Editing an antibody Fv against a Pseudoalteromonas HPt domain

The starting design was an antibody Fv set against a helical surface of an HPt domain-containing protein from Pseudoalteromonas. Nothing was measured experimentally; all structures and binding effects are computational predictions.

Target sequence: MEDMVIDEDALLGMKSLLGEHFNDTLDFCYNEFDRLNQELKQTINNDNESAIRHAHSLKSNATQFGALSLAEMAKNVEHSLNKGNLDEALTYAALLQTFIDKTKKEIDIWRINS

Starting design: VH: QVQLVQSGAEVKKPGASVKVSCKASGYRFTEVTNHWVRQAPGQGLEWIGEFDPQEDYINYNEKFKSKATMTVDTSTNTAYMELSSLRSEDTAVYYCASFVDVPPWFYEAYWGQGTLVTVSS VL: DIQMTQSPSSLSASVGDRVTITCSASSSVSSLYWYQQKPGKAPKLLIYDASRLASGVPSRFSGSGSGTDYTFTISSLQPEDIATYYCQQKHSDGYTFGQGTKVEIK

In silico complex, binder last:
């Protein structure tokens, strides 16, 4: 079982910027990870432009909260779709939910300990 | 503590250039969209442009596209704005700012203290 | 090209008065913000998305409006509210500020 790479300085930065809204906003972000992955899976085979947008949004949201392993996987999906390599994109996209679930767990460990 | 600290006041002659710095503490410029804004003495606020180092994105107000150059050093977390070919109408306080928009319910704006640039013959 | 027109340019009111400032755009805007700027200080965000208070902003400040016409209200003016107030809009090409409204106490 591989741990997700988390940029704790990005999380601390977001905590500083968001103040008392940090935990609620992070919880919303967790739900956004799931929603964007669901929309990506719904569009990846039939609406390339939408799938690219969903992968990009997932990468951006993950990066904002220091979820580096998730952001890299979303970047790989986005990049593969931009090249028109659907098989490669599907390979990366198949890993996204596992990365999302592990990312939430690792960030929650950081939240408890901080 | 979230803070933007700008370089000190500058006095320049027409035709010169100036480079204003803005250092962020408590967060990184790569985490937010960042802006430069100016305010001439006794006048309103004027948006110069925005930059997002994470996306390697820069967008200038068309009025300032040939006047201002925005750069960022992510290793020192310091943004710069260079103004070229200064004229007396470029005399203003120049602000850096970070506009933090995290949907659905968070928006905040953080501002530097401002840097007065005076252009006089 | 979107223009923002604030009214009035300045006003003078007594402590406890209701103060209203309007901001009109030349075309429909996507996001509207209100800032307070005190002399010698950087602007401070009060209202975002036309009507939502920023963190730590007193409830006497409020905003409303949609489309091209927006209103900012101070329900009971306080001495510390002496400032210039700006609307700001976000649009596809960037950001535009209104010209400002200077608020003074009689």
């Amino acid at each position: 079982m591989e741990d997700m790479v988390i940029d704790e300085d990005a999380l601390l930065g977001m905590k500083s910027l968001l103040g008392e809204h940090f935990n609620d906003t992070l919880d919303f972000c967790y739900n956004e990870f799931d929603r964007l992955n669901q929309e990506l899976k719904q569009t990846i085979n039939n609406d390339n432009e939408s799938a690219i947008r969903h992968a990009h949004s997932l990468k951006s949201n993950a990066t904002q909260f220091g979820a580096l392993s998730l952001a890299e996987m979303a970047k790989n999906v986005e990049h593969s779709l931009n090249k028109g390599n659907l098989d490669e994109a599907l390979t990366y996209a198949a890993l996204l939910q596992t990365f999302i679930d592990k990312t939430k767990k690792e960030i929650d460990i950081w939240r408890i300990n901080s | 503590q979230v803070q933007l600290v700008q370089s000190g006041a500058e006095v320049k002659k027409p035709g010169a250039s100036v480079k204003v710095s803005c250092k962020a503490s408590g967060y990184r410029f790569t985490e937010v969209t960042n802006h430069w804004v100016r305010q001439a003495p006794g006048q309103g606020l004027e948006w110069i442009g925005e930059f997002d180092p994470q996306e390697d994105y820069i967008n200038y107000n068309e009025k300032f596209k040939s006047k201002a150059t925005m750069t960022v050093d992510t290793s020192t977390n310091t943004a710069y704005m260079e103004l070229s070919s200064l004229r007396s109408e470029d005399t203003a306080v120049y602000y850096c700012a970070s506009f933090v928009d995290v949907p659905p319910w968070f928006y905040e704006a953080y501002w530097g203290q401002g840097t007065l640039v005076t252009v006089s013959s | 090209d979107i223009q923002m027109t604030q009214s009035p340019s300045s006003l003078s009111a007594s402590v406890g008065d209701r103060v209203t400032i309007t901001c009109s755009a030349s075309s429909s805007v996507s996001s509207l913000y209100w800032y307070q700027q005190k002399p010698g200080k950087a602007p401070k965000l009060l209202i975002y998305d036309a009507s939502r208070l920023a963190s730590g902003v007193p409830s006497r400040f409020s905003g409303s409006g949609s489309g091209t016409d927006y209103t900012f209200t101070i329900s009971s003016l306080q001495p510390e509210d002496i400032a210039t107030y700006y609307c700001q809009q976000k649009h596809s090409d960037g950001y535009t500020f209104g010209q400002g409204t200077k608020v003074e106490i009689k």

Numbering is sequential along each chain, and binder residues are marked VH or VL. VH made the contacts, mostly through CDR-H3. VH Val2, Tyr27, Val100 and Tyr110 gathered around target Leu17. VH Val102 lay against target Leu18, Thr25 and Phe65, while VH Pro104, Trp105 and Phe106 covered target Leu18, His21, Asp24, Thr25 and Phe28. Elsewhere, VH Arg28 formed a salt bridge with target Asp7. Each candidate was made from, and compared with, the best design so far, called the working design.

The first candidate carried VH E31L, and the predicted outcome was a gain of affinity. In CDR-H1, the glutamate had rested only on target Ala10, whereas the leucine also reached Gly13, Met14 and Leu17. That helix face is largely nonpolar, so it probably suited a hydrocarbon side chain better than a charged one. The edit entered the working design.

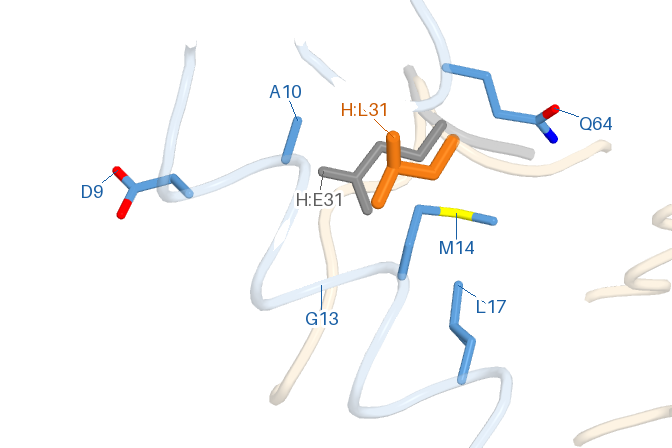
VH E31L beside target Ala10, Gly13, Met14 and Leu17, with the old side chain gray, the new one orange and target residues blue. These views use one predicted model apiece and draw its polar contacts as dashes; some don't hold up in repeat predictions, and the text doesn't count them.

For VH V100K, the computed verdict was a large loss. The CDR-H3 valine had packed against target Leu17, and with lysine the complex could not be placed reliably. Burying a charge among nonpolar groups is costly, which may explain the result. Valine stayed.

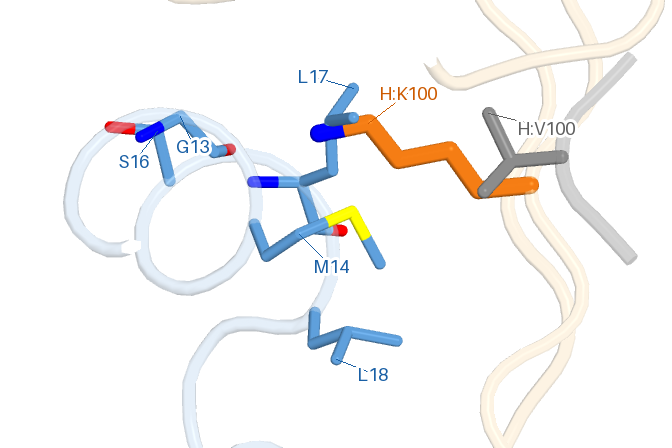
VH V100K, laid onto the earlier design's pose, near target Met14, Leu17 and Leu18.

What VH R28V did was reduce predicted binding. In the working design this CDR-H1 arginine only grazed target Asp9, and the valine candidate had no dependable pose. A positive charge near target Asp7 and Asp9 may have helped even without close contact. Arginine was retained.

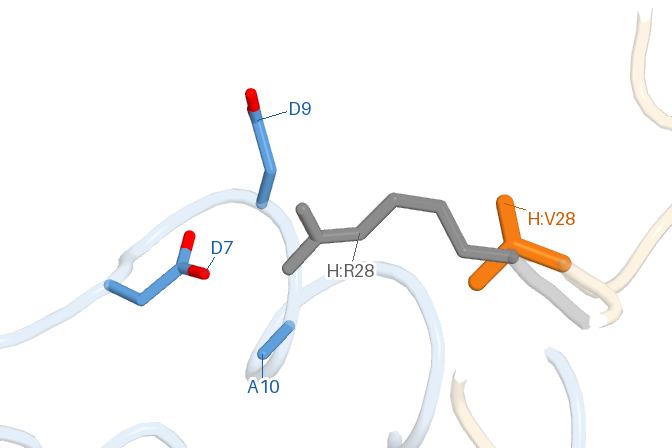
VH R28V near target Asp7, Asp9 and Ala10.

The VH Q54N/V102A candidate looked like an improvement in the model. Both side chains became shorter: position 54 in CDR-H2 now just brushed target Thr63, and position 102 in CDR-H3 kept only a light touch on target Leu18 and Thr25. VH Pro103 gained packing against target Phe28, while VH Trp105 lost its hydrogen bond to target Thr25. Less bulk may have let the loop settle differently, but neither edit could be credited alone. Both were carried forward.

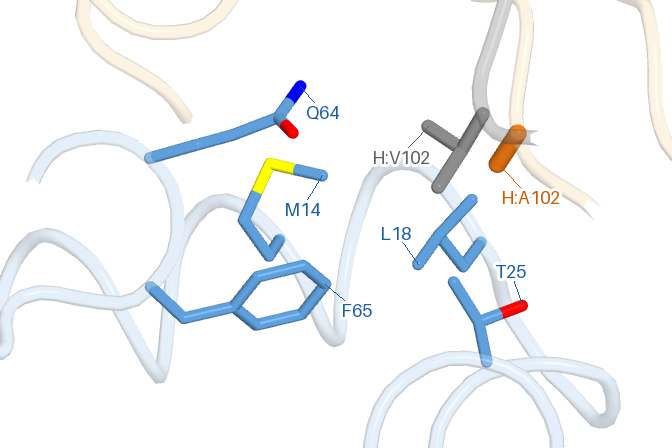
VH V102A among target Leu18, Thr25 and Phe65.

For VH E108I, the model indicated impaired binding. The CDR-H3 glutamate had no lasting target contact, and isoleucine added packing against target Leu18. The contacts therefore did not explain the loss, and the edit was dropped.

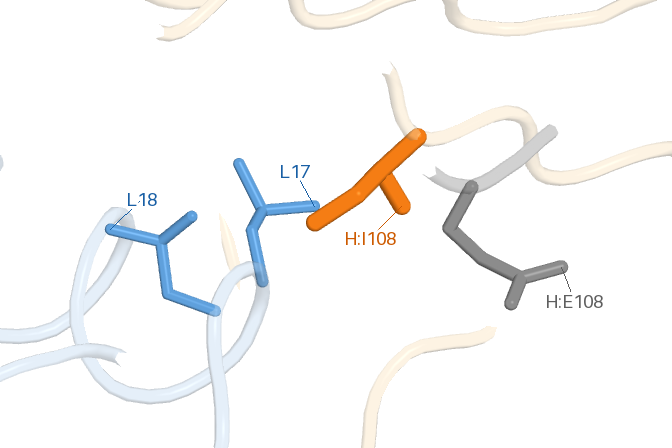
VH E108I near target Leu17 and Leu18.

With VH E55Q/F106T, the predicted outcome was a large loss of affinity. VH Glu55 in CDR-H2 had lightly touched target His56 and Ser60, and VH Phe106 in CDR-H3 had packed against target Leu18 and His21. No trustworthy pose emerged for the candidate. Exchanging a broad aromatic ring for small, polar threonine was a plausible cause, although the lost charge could also have mattered. Neither edit was kept.

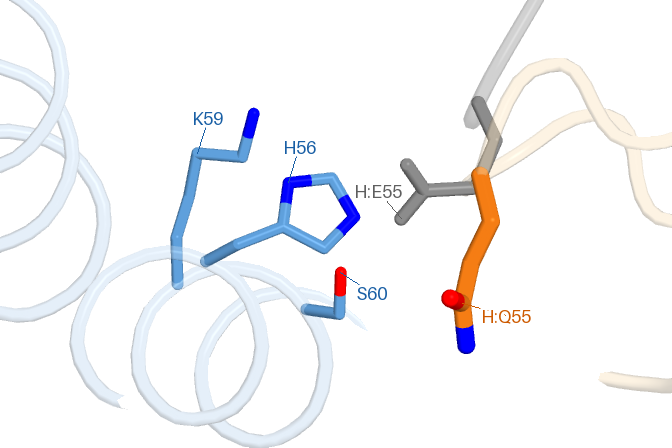
VH E55Q near target His56, Lys59 and Ser60.

The computed verdict on VH E55N/A102T was a loss. The shorter, neutral asparagine gave up the faint contacts with target His56 and Ser60, while threonine packed against target Leu18 more closely than alanine had. Either the missing carboxylate or a branched, polar side chain beside that leucine could have been responsible. The working design stood.

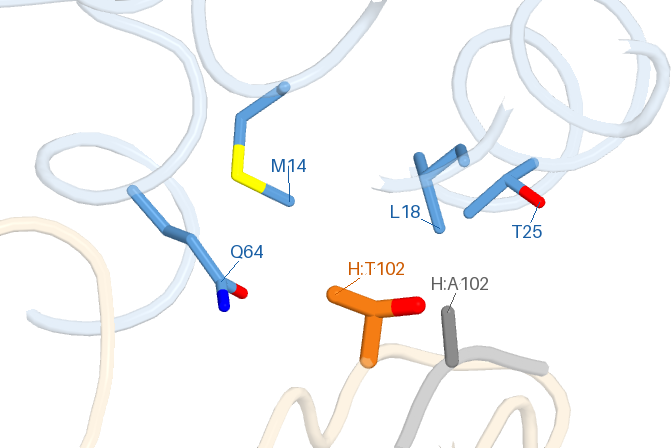
VH A102T near target Met14, Leu18 and Thr25.

The effect of VH P103L was to weaken predicted binding. This CDR-H3 proline had packed against target Phe28 and made a backbone hydrogen bond to target Thr25. Leucine lost both and simply rested on Thr25, although VH Trp105 gained packing against target His21 and Asp24. The larger side chain may have fitted poorly and shifted the loop. It was not adopted.

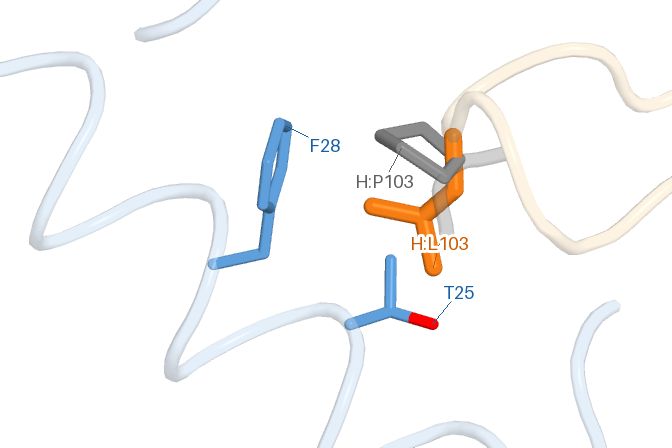
VH P103L beside target Thr25 and Phe28.

The VH A102V/F106L candidate looked like a long step backward in the model. The light contacts of VH Ala102 and the packing of VH Phe106 on target Leu18 and His21 gave way to an uncertain pose. Valine at 102 had been compatible with a defined interface earlier, so suspicion fell on the lost ring, for which a nonpolar leucine was perhaps no substitute. Position 106 was never edited alone, however. Both edits were discarded.

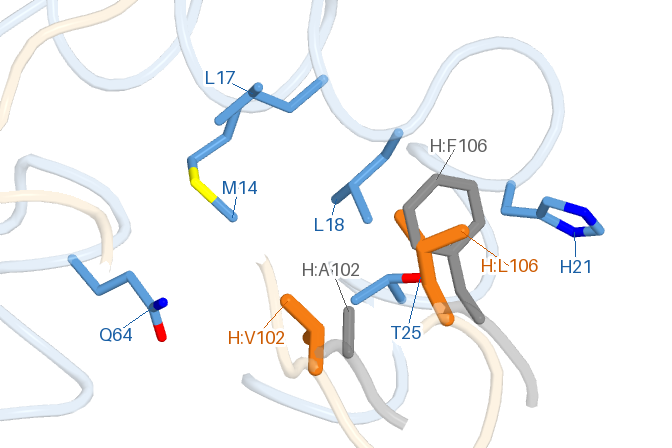
VH A102V/F106L near target Leu17, Leu18, His21 and Thr25.

For VH P53L, the model indicated improved binding. Neither proline nor leucine at this CDR-H2 position held a contact with the target. The differences appeared in CDR-H3, where VH Asp101 gained a backbone hydrogen bond to target Gln64 and VH Ala102 packed against target Leu18. The benefit was presumably indirect, perhaps through a change in how the loops supported one another. Leucine joined the working design.

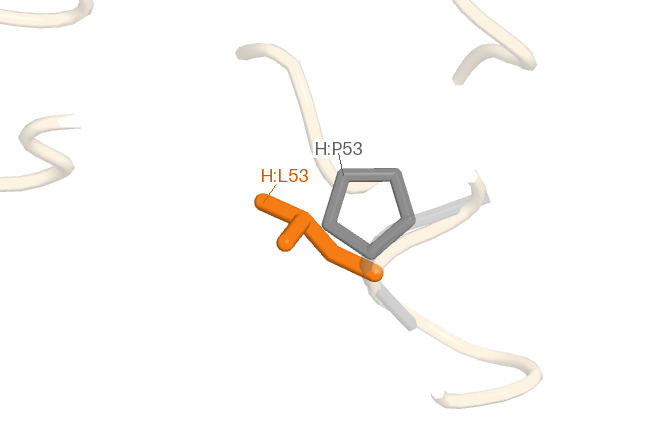
VH P53L, with no target residue close enough to be drawn.

VH E108I was then tried in this new background, and the predicted outcome was a large loss of affinity. Isoleucine again reached target Leu18, which the glutamate had not held. VH Leu31 gained packing against target Gln64, but VH Asp101 lost its backbone hydrogen bond to that residue. Losses in two backgrounds suggested that the glutamate served the loop's shape or exposure to solvent in a way that extra packing could not repay. It stayed.

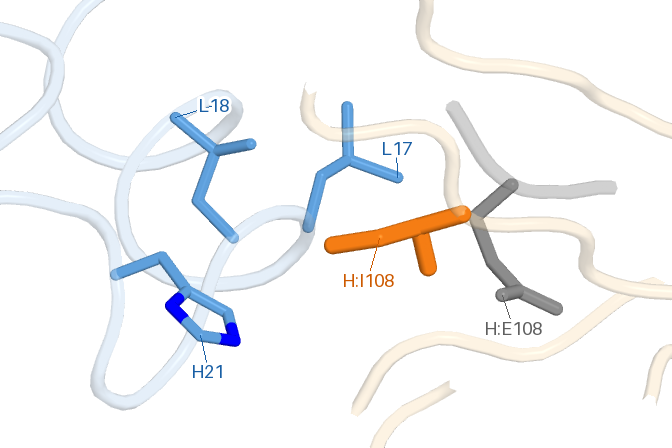
VH E108I near target Leu17, Leu18 and His21.

On VH N54D, the computed verdict was about neutral. Asparagine had been packing against target Thr63, and the similarly sized aspartate only skimmed it. This position seemed to tolerate a negative charge without profiting from it, and asparagine remained.

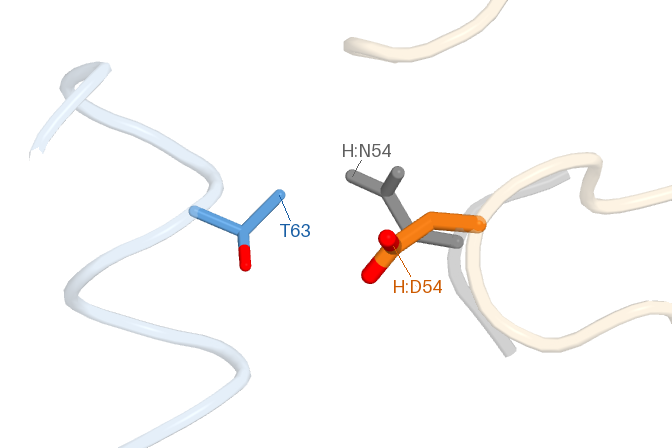
VH N54D beside target Thr63.

What VH P103A did was strengthen predicted binding. Proline had by now been packing only against target Phe28, while alanine met both Thr25 and Phe28. VH Leu31 gained packing and a backbone hydrogen bond with target Gln64, and VH Asn54 bonded to the backbone of target Ser60. In exchange, VH Asp101 lost its bond to target Gln64 and VH Ala102 its packing on target Leu18. Given the earlier leucine result, the site seemed to favor a small side chain rather than the mere removal of proline. The edit was carried forward.

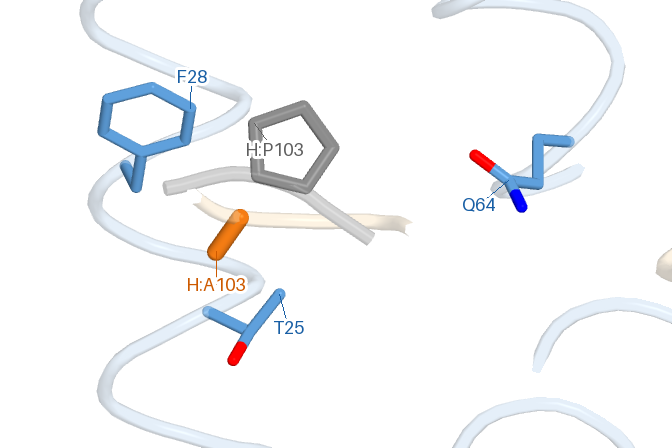
VH P103A with target Thr25, Phe28 and Gln64.

The candidate combining VH D101Q and VL D93G looked much the same as the working design in predicted binding. Glutamine in CDR-H3 grazed target Gln64 just as aspartate had, and neither residue at the CDR-L3 position kept a target contact. The hydrogen bond from VH Trp105 to target Thr25, which the working design had regained, was lost. The two charges appeared dispensable, though opposing effects could not be excluded. Neither edit was kept.

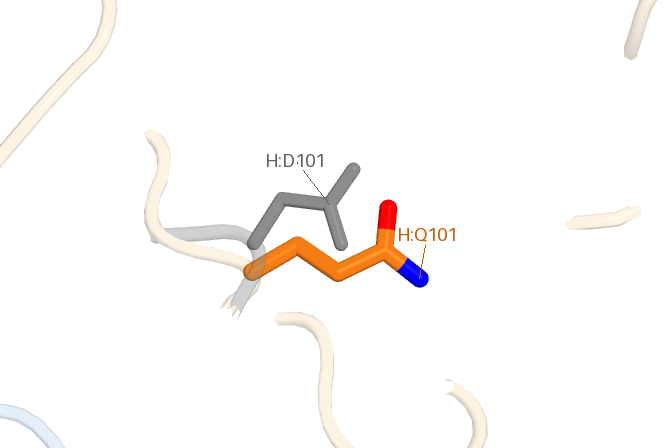
VH D101Q, with no target residue near enough to be shown.

The best design overall therefore carried VH E31L/P53L/Q54N/V102A/P103A. It was predicted to bind far better than the start, with a confidently modelled interface.

Final design: VH: QVQLVQSGAEVKKPGASVKVSCKASGYRFTLVTNHWVRQAPGQGLEWIGEFDLNEDYINYNEKFKSKATMTVDTSTNTAYMELSSLRSEDTAVYYCASFVDAAPWFYEAYWGQGTLVTVSS VL: DIQMTQSPSSLSASVGDRVTITCSASSSVSSLYWYQQKPGKAPKLLIYDASRLASGVPSRFSGSGSGTDYTFTISSLQPEDIATYYCQQKHSDGYTFGQGTKVEIK

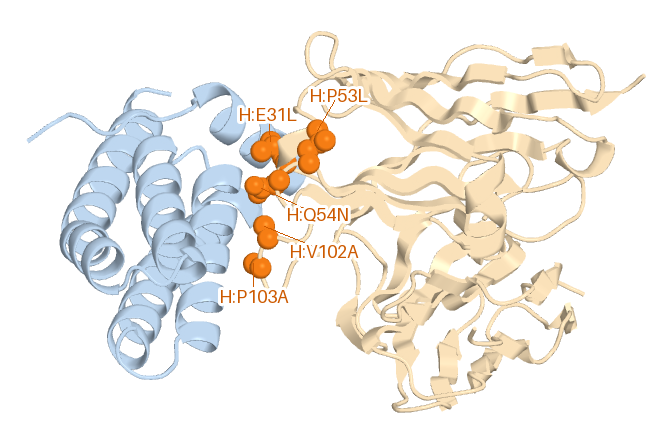
The whole final complex, with the target pale blue, the binder pale orange and the side chains that differ from the start as orange spheres.

The predictions favored, first, nonpolar cover for the target helix running from Ala10 to Leu18. Leucine at VH 31 spanned much of that face, and VH Val2, Tyr27, Val32, Val100 and Tyr110 surrounded target Leu17, with the last also bonding to its backbone. Second, they favored small residues at VH 102 and 103, facing target Phe65, Thr25 and Phe28, followed by the rings of VH Pro104, Trp105 and Phe106 over target Phe28, Asp24, His21 and Leu18. The case for Ala102 and Phe106 rested on paired edits.

At the polar edge, the favored design had asparagine at VH 54, where aspartate did about as well, and glutamate at VH 55, hydrogen-bonded to target His56 and Ser60. VH Arg28, Leu53 and Glu108 were preferred despite making little or no contact. The changes to avoid, on these predictions, were lysine at VH 100, valine at 28, a bulky residue at 103, isoleucine at 108, and probably the loss of the aromatic ring at 106.